Engineer: What is the target, and what are the two starting sequences? I have them here.
Target sequence: MCNNLVLIGFMGSGKSTIGKKLSTLLDYKFIDSDCFIEKKEGRKISEIFQTNGEKYFRNLEKEFIQSHRQNSYSVIATGGGMPIYNDITQMGYIIYLKADFNIIQKRIEDSHTRPLFADLNKAYALFLQRQKIYEKTCNLIINANNPLQKILQDIMLQIKTNQNNKS
Starting binder, a nanobody: QVKLQQSGGGLVQPGGSLRLSCAASESIAGILEAGWYRQAPGNQRELVATILIDGRTNYADSVKGRFTISRDNAKNTVYLQMNNLEPGDTAVYYCNLEKNVYEPLNYNYWGQGTQVTVSS

A model of the two together, with the target as the first chain:
């Protein structure tokens, strides 16, 4: 496989955790787009929004996508908004880590991202809208409600199947 | 960055109607929630109406049945139709768009305000 594997999904879907493990299994590089942007800018994304605003951040996302569109044997975990506000199809083979809202909610409760979940009606409405976009954008849907090892096995099986079909 | 331009206010007699408009500089199709708020002199700003991304609406009790919030995605505009206006509706009206700009971060964008005056 010469293409990058690009992980998309709502916050709490396990993109970073699954991506790290997947990259180890494949002997690929692991790249988290939000961490990459923060390191390049020398500051947190929240500071970027506060100081420079949304348009500046959207440009950083575009620059990230442009610099990662070539074959580079990488697993890329994307921020949840990256597929929403950008065309990411040029970065590689897109895998949607799809989880139910109650699973997402539980995983987010174990983090410090509570502002979104202060209004469950809004969070669910956002989740449903983004789910449609992720499904339309991706090449492969993976059931991310499963335990980590099962998720990795499913991804590895599907990648092998696609390799046989393309050769 | 969403920029909002409001229009449609003014002076009206009791029982009259006005339509407020809030034109956005970007597509509003993906906006999480749009809303109208109002503030009379000496009072706190209060919610008037909201419309969620899935189309569900919510209204303050004082305006139910008289006001209707709507959105036109083709024109990138949010509206507030105000019918059967009362002197108590006199206020500066502000539109608000809530956008999820980065999970978990939501930004609120505000219009400049539009005066509505209801007097005989």
């Amino acid at each position: 496989m010469c293409n990058n594997l690009v992980l998309i999904g709502f916050m709490g879907s396990g993109k970073s955790t699954i991506g790290k493990k997947l990259s180890t299994l494949l002997d690929y590089k692991f790249i988290d787009s939000d961490c990459f942007i923060e390191k390049k800018e020398g500051r947190k994304i929240s500071e970027i929004f506060q100081t420079n605003g949304e348009k500046y951040f959207r440009n950083l996302e575009k620059e990230f996508i442009q610099s990662h569109r070539q074959n580079s044997y990488s697993v890329i975990a994307t921020g949840g908004g990256m597929p929403i506000y950008n065309d990411i199809t040029q970065m590689g083979y897109i895998i949607y880590l799809k989880a139910d809202f109650n699973i997402i909610q539980k995983r987010i409760e174990d983090s410090h991202t509570r502002p979104l979940f202060a209004d469950l009606n809004k969070a669910y409405a956002l989740f449903l809208q983004r789910q449609k976009i992720y499904e339309k954008t991706c090449n492969l849907i993976i059931n991310a409600n499963n335990p980590l090892q099962k998720i990795l096995q499913d991804i590895m099986l599907q990648i092998k199947t696609n390799q046989n079909n393309k050769s | 960055q969403v920029k909002l331009q409001q229009s449609g206010g003014g002076l009206v007699q009791p029982g009259g109607s006005l339509r407020l408009s809030c034109a956005a500089s970007e597509s509003i199709a993906g906006i999480l929630e749009a809303g109208w708020y109002r503030q009379a002199p000496g009072n706190q700003r209060e919610l008037v109406a909201t419309i969620l991304i899935d189309g569900r609406t919510n209204y303050a009790d004082s305006v139910k049945g008289r006001f209707t919030i709507s959105r036109d995605n083709a024109k990138n505009t949010v509206y507030l139709q105000m019918n059967n206006l009362e002197p108590g509706d006199t206020a500066v009206y502000y539109c608000n768009l809530e956008k999820n700009v980065y999970e978990p971060l939501n930004y609120n964008y505000w219009g400049q305000g539009t005066q509505v005056t209801v007097s005989s």

Analyst: The target is shikimate kinase from Helicobacter anatolicus, possibly one domain of it. The enzyme phosphorylates shikimate on the route to aromatic amino acids. Everything I say about structure or binding is a computed prediction; no assay stands behind it. Residues are numbered sequentially along each chain.

Engineer: What does the site look like, and how does the starting binder meet it?

Analyst: It is mostly helical and mixed in character. The target offers greasy residues (I45, F49, F57, A125, L126), acids (D34, E54) and bases (R58, K122, R130), with loop residues such as M11 and P115 at the edge. The binder's CDR3 does most of the work: K99 pairs with target E54, and Y102 sits among D34, I45, F49 and F57. In CDR1, L32 and E33 meet target K122; in CDR2, L52 and I53 lie on A125. This binder is the reference for the opening step.

Engineer: Tell me what I31L/I53S, in CDR1 and CDR2, does to affinity for the target.

Analyst: Lowers it, by prediction, so the reference stays. Binder I53 packs against target A125 and Q129; S53 instead hydrogen-bonds to the backbone of A125 and L126. I31 has no steady contact, and L31 only grazes L126. Elsewhere, binder Y102 loses its hydrogen bond to D34 and its packing on F57. That weakened CDR3 contact may be the cost, but the step can't say which mutation is responsible.

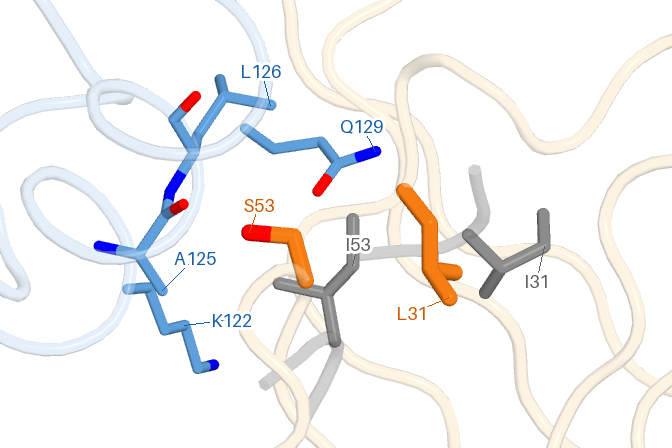
Binder mutations I53S and I31L, old side chains gray and new ones orange, with target K122, A125, L126 and Q129 in blue. Only one of the repeated predictions is pictured each time, with dashes for its possible hydrogen bonds; the text follows the consensus of the predictions, so the two can differ.

Engineer: What's the effect of K99Q/V101I, both in CDR3, on binding?

Analyst: Negative, and strongly so in the model; the reference stands. Binder K99 forms a salt bridge with target E54 and packs on Y85. V101 packs on F49 and E54, while its backbone hydrogen-bonds to R58. The variant has no reliable predicted placement, so there are no new contacts to read. Glutamine is uncharged and can't keep the salt bridge, which probably hurts; the share due to V101I is unknown.

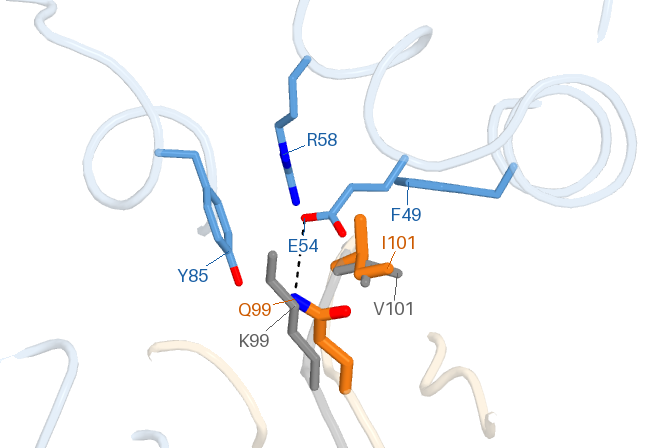
Binder mutations V101I and K99Q beside target F49, E54, R58 and Y85.

Engineer: Which direction does binding move with E33G/Y107R, in CDR1 and CDR3?

Analyst: Downward, and far, in the prediction. The reference is unchanged. Binder E33 holds a salt bridge with target K122, and G33 has no side chain to replace it. Y107 both packs on F49 and hydrogen-bonds to its backbone; R107 keeps only the hydrogen bond. Losing a charge pair and an aromatic contact together likely explains much of the drop, though the two aren't separated.

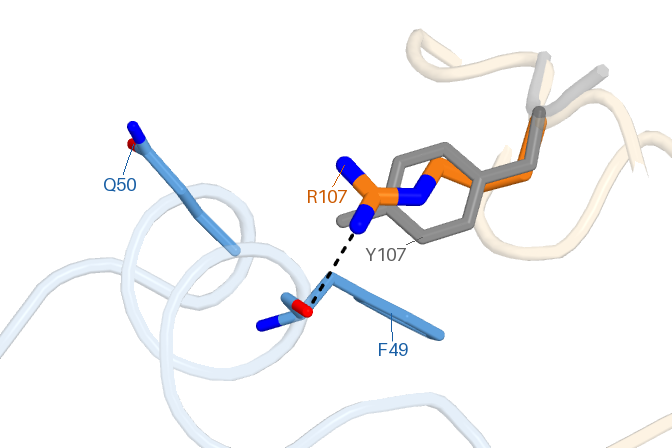
Binder mutation Y107R near target F49 and Q50.

Engineer: For my report, a short answer: what is the expected effect of I53T/R56A/N106L, two in CDR2 and one in CDR3?

Analyst: Expected to diminish binding greatly, so nothing is carried forward. Binder I53 packs on target A125 and Q129, R56 lightly brushes N121 and A125, and N106 brushes L116. The model can't place the variant dependably, so the new contacts are unknown. Threonine and alanine are both smaller than what they replace, and lost contact with the A125 helix is a plausible cause, no more than that.

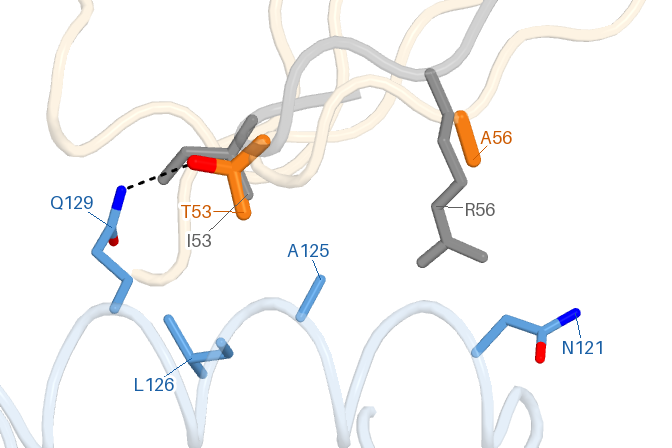
Binder mutations I53T and R56A with target N121, A125, L126 and Q129.

Engineer: Does the G30Q/E103Q variant, in CDR1 and CDR3, lose or gain affinity relative to the reference?

Analyst: Neither, as far as the prediction can tell; the reference is kept. Binder Q30 gains packing on target I84 and Y85, where G30 has no steady contact. Q103 gives up E103's salt bridge with R130 but still packs on F10 and M11 and hydrogen-bonds to the M11 backbone. The new contacts may offset the lost charge pair.

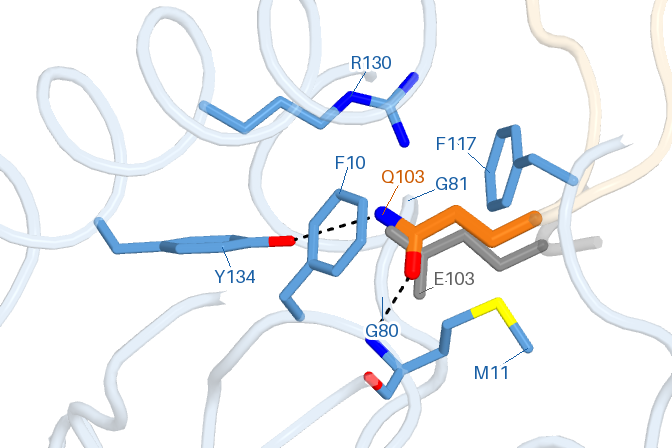
Binder mutation E103Q among target F10, M11, G80, G81, F117, R130 and Y134.

Engineer: Is the P104N/N108H variant, both in CDR3, a weaker or stronger partner for the target?

Analyst: Stronger, it appears from the model, and it becomes the reference. Binder P104 packs on target M11 and T113; N104 instead hydrogen-bonds to the backbone of P115. Position 108 has no steady contact before or after. Nearby, E103 loses several contacts and now sits close to D34, a like charge. The polar N104 may suit this exposed loop backbone, but N108H can't be excluded as a contributor.

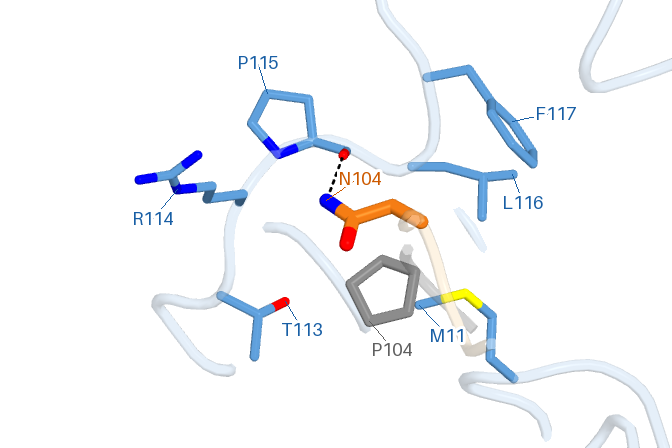
Binder mutation P104N at the target loop formed by M11, T113, R114, P115, L116 and F117.

Engineer: On that new reference, tell me what G30W/I31L/I53S does to affinity for the target. Two of these have been tried before, without G30W.

Analyst: Raises it, by prediction, and the triple is carried forward. Binder S53 trades I53's packing for a hydrogen bond to the target A125 backbone. The backbones of A29 and L31 now both hydrogen-bond to Q129, L32 reaches A125, and W30 grazes Y85 and Q129. The broader CDR1 contact may explain the gain. W30 could be what makes the old pair work, but the background has changed too, so that isn't proven.

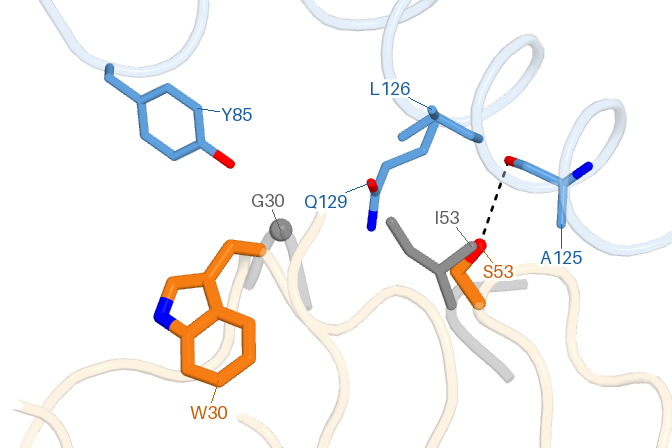
Binder mutations I53S and G30W with target Y85, A125, L126 and Q129.

Engineer: What's the effect of L32I/V101I, in CDR1 and CDR3?

Analyst: Negative, with a large predicted drop; the reference holds. Binder L32 packs on target K122, A125 and L126, whereas I32 keeps only K122. I101 retains all of V101's contacts with F49, E54 and R58. The shrunken greasy contact at position 32 is the likelier visible cause, but the contacts don't clear V101I.

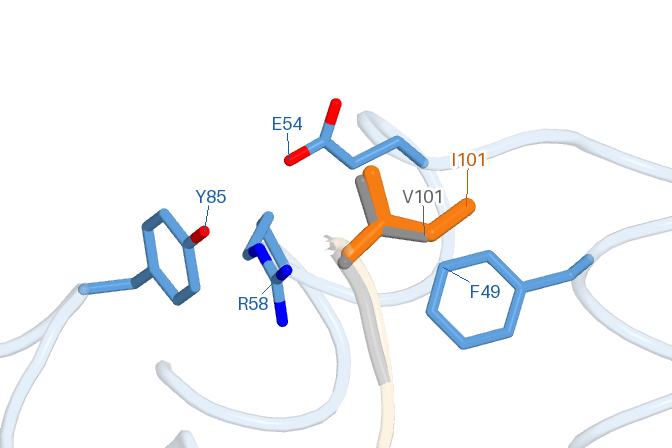
Binder mutation V101I near target F49, E54, R58 and Y85.

Engineer: Which direction does binding move with L32K/S53I, in CDR1 and CDR2?

Analyst: Downward, sharply, in the model, and the reference stays put. Binder L32 packs beside target K122, and S53 hydrogen-bonds to the A125 backbone. No trustworthy arrangement is predicted for the variant. A lysine at 32 would bring positive charge towards K122, which probably repels it. The effect of returning isoleucine to 53 can't be separated.

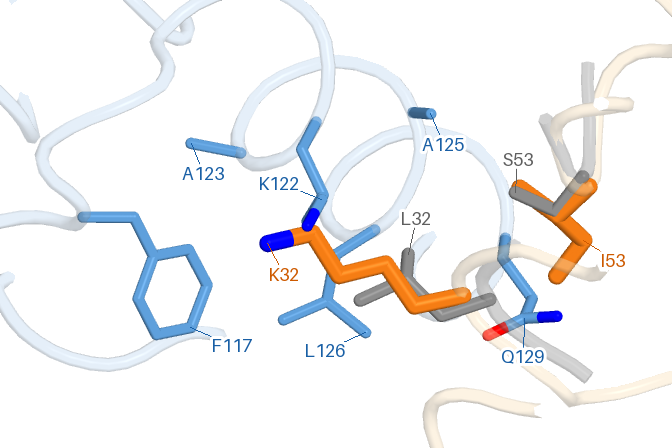
Binder mutations L32K and S53I, laid onto the earlier design's pose, with target F117, K122, A123, A125, L126 and Q129.

Engineer: For the report again: what is the expected effect of S53N/N100D/N104D, one in CDR2 and two in CDR3?

Analyst: Expected to diminish binding greatly; the reference is unchanged. The contacts don't explain this well. Binder N53 gains packing on target A125 and Q129 plus a hydrogen bond to Q129, and D100 forms a salt bridge with R130. Against that, L31 loses its backbone hydrogen bond to Q129 and L32 its packing on A125. Apparent gains in contacts don't guarantee a better prediction.

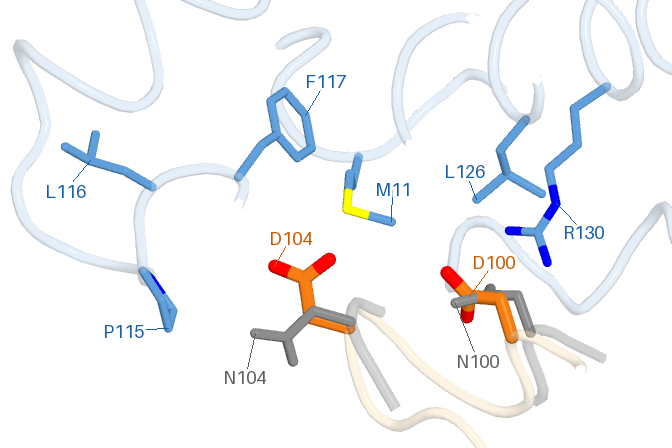
Binder mutations N100D and N104D with target M11, P115, L116, F117, L126 and R130.

Engineer: Does the S53I/K99E variant, in CDR2 and CDR3, lose or gain affinity relative to the reference?

Analyst: It loses affinity, heavily, by prediction, so the reference remains. Binder K99 pairs with target E54, and S53 hydrogen-bonds to the A125 backbone. The variant's own contacts can't be read, because its placement is uncertain. Glutamate at 99 would set a negative charge against E54, replacing attraction with likely repulsion. S53I may also contribute.

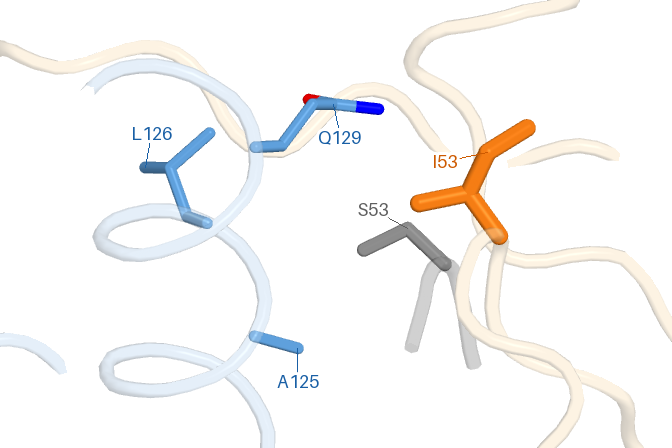
Binder mutation S53I, laid onto the earlier design's pose, beside target A125, L126 and Q129.

Engineer: Is the L32Q/V101Y variant, in CDR1 and CDR3, a weaker or stronger partner?

Analyst: Weaker, it appears, and by a wide predicted margin; the reference is retained. Binder L32 packs on target K122, A125 and L126, and V101 on F49 and E54. The model finds no dependable position for the variant. Glutamine is more polar than leucine and tyrosine much bulkier than valine, so either could disturb the fit. Which matters more is unresolved.

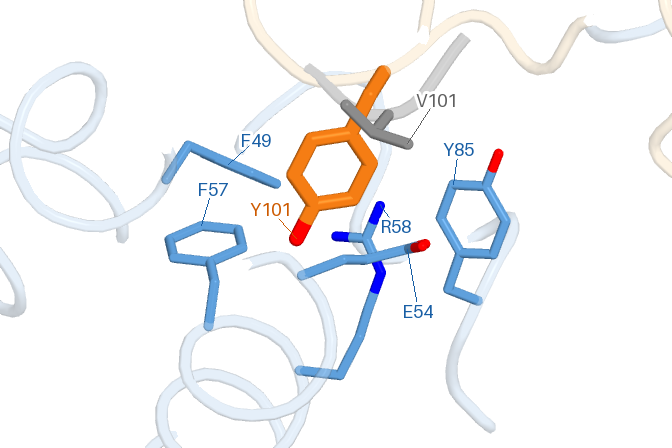
Binder mutation V101Y, laid onto the earlier design's pose, with target F49, E54, F57, R58 and Y85.

Engineer: Tell me what A29S/E103K, in CDR1 and CDR3, does to affinity for the target.

Analyst: Raises it, in the prediction, and this variant becomes the reference. Binder S29 keeps A29's backbone hydrogen bond to target Q129. K103 still packs on M11, as E103 does, but no longer places a negative charge near D34. Relief of that repulsion is a reasonable explanation, even though Y102 loses its contacts with D34. A29S may still have a part.

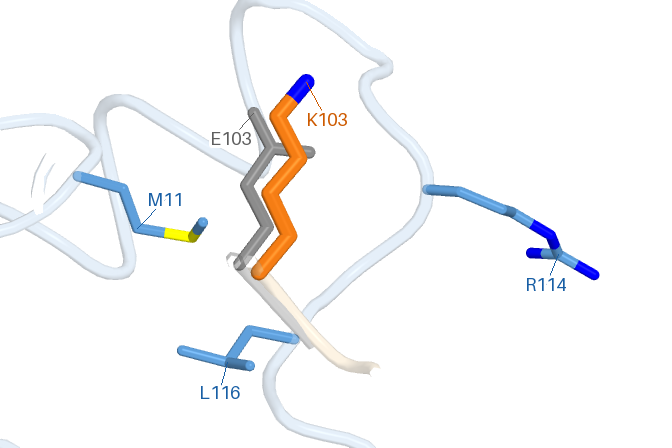
Binder mutation E103K with target M11, R114 and L116.

Engineer: From there, what's the effect of S53A/N100D, in CDR2 and CDR3?

Analyst: Negative, again by a large predicted margin, so the reference stays. Binder A53 packs on target A125 and Q129 but lacks S53's hydrogen bond to the A125 backbone. D100 loses N100's side-chain hydrogen bond to R130, while its backbone still bonds to Y85. L32 also loses A125. The lost polar contacts may matter, but the two mutations aren't isolated.

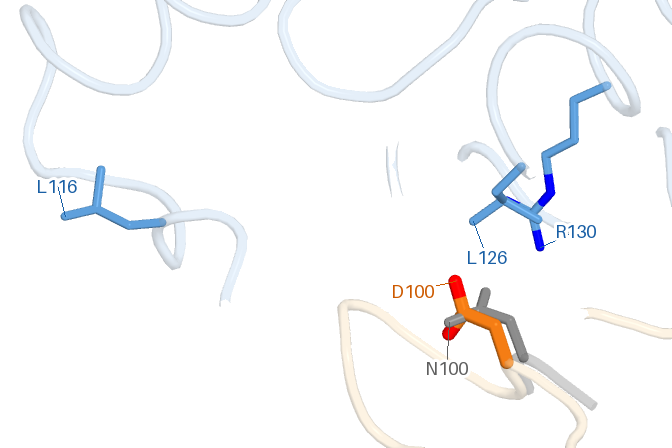
Binder mutation N100D near target L116, L126 and R130.

Engineer: Which direction does binding move with K99T/L105F, both in CDR3?

Analyst: Downward, a long way, according to the model; the reference is kept. Binder K99 makes the salt bridge with target E54, and L105 packs on F49. The variant isn't placed with any confidence. Threonine is short and uncharged, so the E54 pairing must go, a likely cost. Whether F105 helps or harms can't be told.

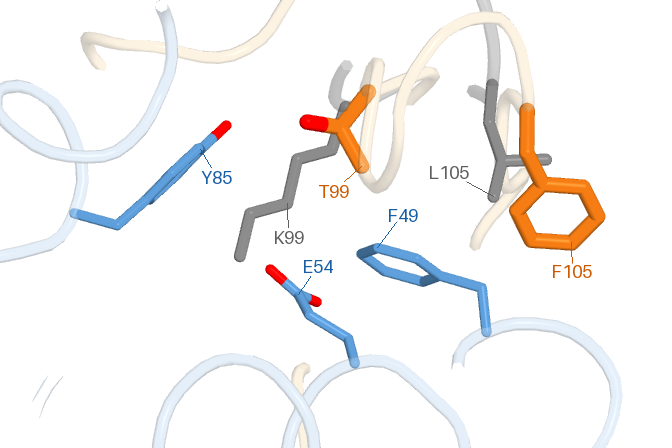
Binder mutations L105F and K99T, laid onto the earlier design's pose, with target F49, E54 and Y85.

Engineer: A short answer for R56Y/N104I, in CDR2 and CDR3: what is the expected effect on binding?

Analyst: Expected to diminish binding, plainly but not drastically. The reference remains. Binder R56 hydrogen-bonds to both the side chain and the backbone of target N121 and packs on it; Y56 merely skims it. I104 gains packing on L116. The lost polar contacts at N121 probably outweigh that gain, though N104I may carry its own cost.

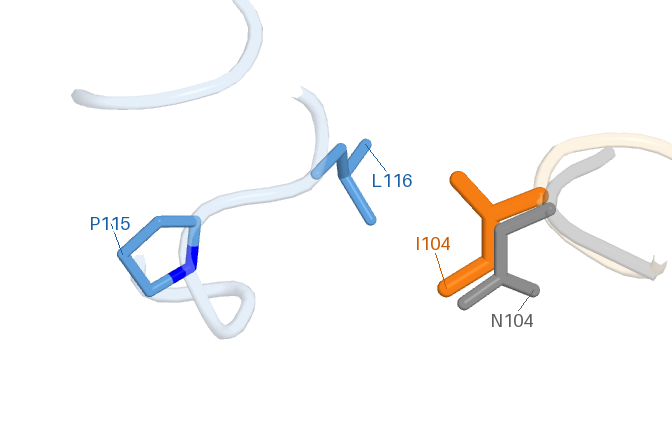
Binder mutation N104I beside target P115 and L116.

Engineer: Does W30F/V101I, in CDR1 and CDR3, lose or gain affinity relative to the reference?

Analyst: It loses affinity, and the predicted loss is large; the reference holds. Binder F30 packs on target I84 and I133, where W30 only skims Y85 and Q129. I101 again keeps V101's contacts. But L31 loses its backbone hydrogen bond to Q129, and L32 its packing on A125. That weaker CDR1 contact may contribute, but neither mutation can be singled out.

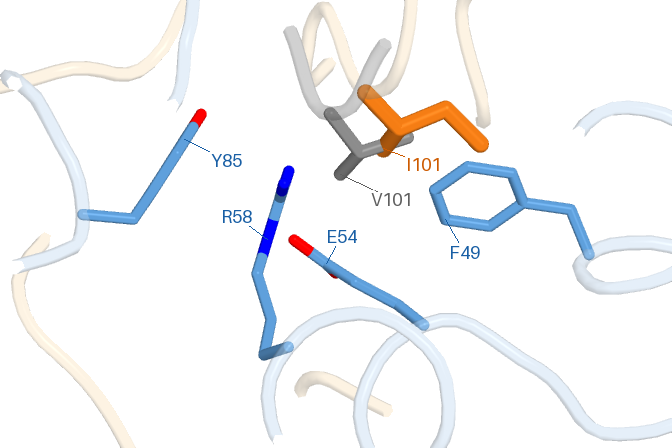
Binder mutation V101I with target F49, E54, R58 and Y85.

Engineer: And is the D54E/V101P variant, in CDR2 and CDR3, a weaker or stronger partner?

Analyst: Weaker, it appears, and far weaker in the prediction, so the reference is unchanged. Binder D54 packs on target A125; V101 packs on F49 and E54, with a backbone hydrogen bond to R58. The variant gets no credible placement. Proline makes the backbone more rigid, which may upset that bond. Glutamate keeps D54's charge but is longer, and its effect stays unknown.

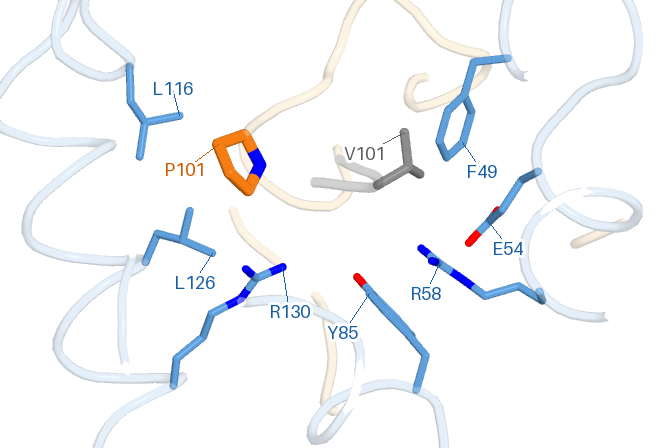
Binder mutation V101P, laid onto the earlier design's pose, with target F49, E54, R58, Y85, L116, L126 and R130.

Engineer: Which design is best overall, then?

Analyst: The one carrying A29S/G30W/I31L/I53S/E103K/P104N/N108H, adopted at the A29S/E103K step. It is predicted to bind far better than the starting binder, through a confidently modelled interface.
Final binder: QVKLQQSGGGLVQPGGSLRLSCAASESISWLLEAGWYRQAPGNQRELVATILSDGRTNYADSVKGRFTISRDNAKNTVYLQMNNLEPGDTAVYYCNLEKNVYKNLNYHYWGQGTQVTVSS

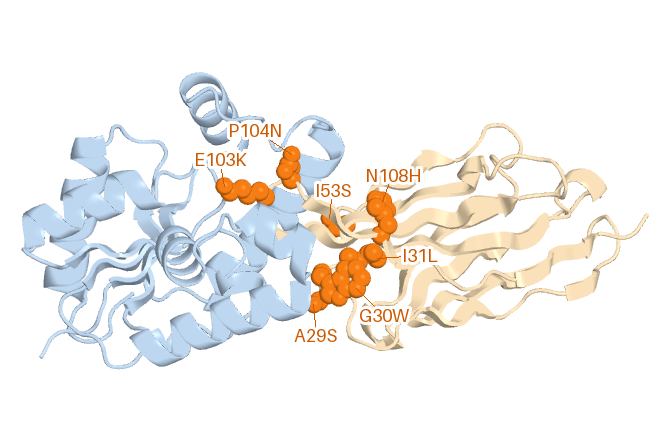
The whole final complex, target pale blue and binder pale orange, with side chains that differ from the start as orange spheres.

Engineer: What does this target want from a binder?

Analyst: The predictions favor a positive side chain at binder position 99 to pair with target E54; glutamine, glutamate and threonine there all come with large losses. They favor valine at 101, against F49, E54 and R58: isoleucine, tyrosine and proline all fare far worse, always alongside another mutation. At 32, leucine suits the greasy patch by K122, A125 and L126; isoleucine, lysine and glutamine do badly in combination. An acid at 33 suits K122, and arginine at 56 suits N121.

Some lessons are less certain. Serine at 53 works alongside W30 and L31, but the same serine with L31 alone does worse on the starting binder. Asparagine at 100 looks preferable to aspartate, and at 104 to aspartate or isoleucine, though none is tested alone. Lysine at 103 seems to suit the neighborhood of D34 better than glutamate. Avoid like charges facing E54 or K122, and don't trade away polar contacts just to add greasy ones.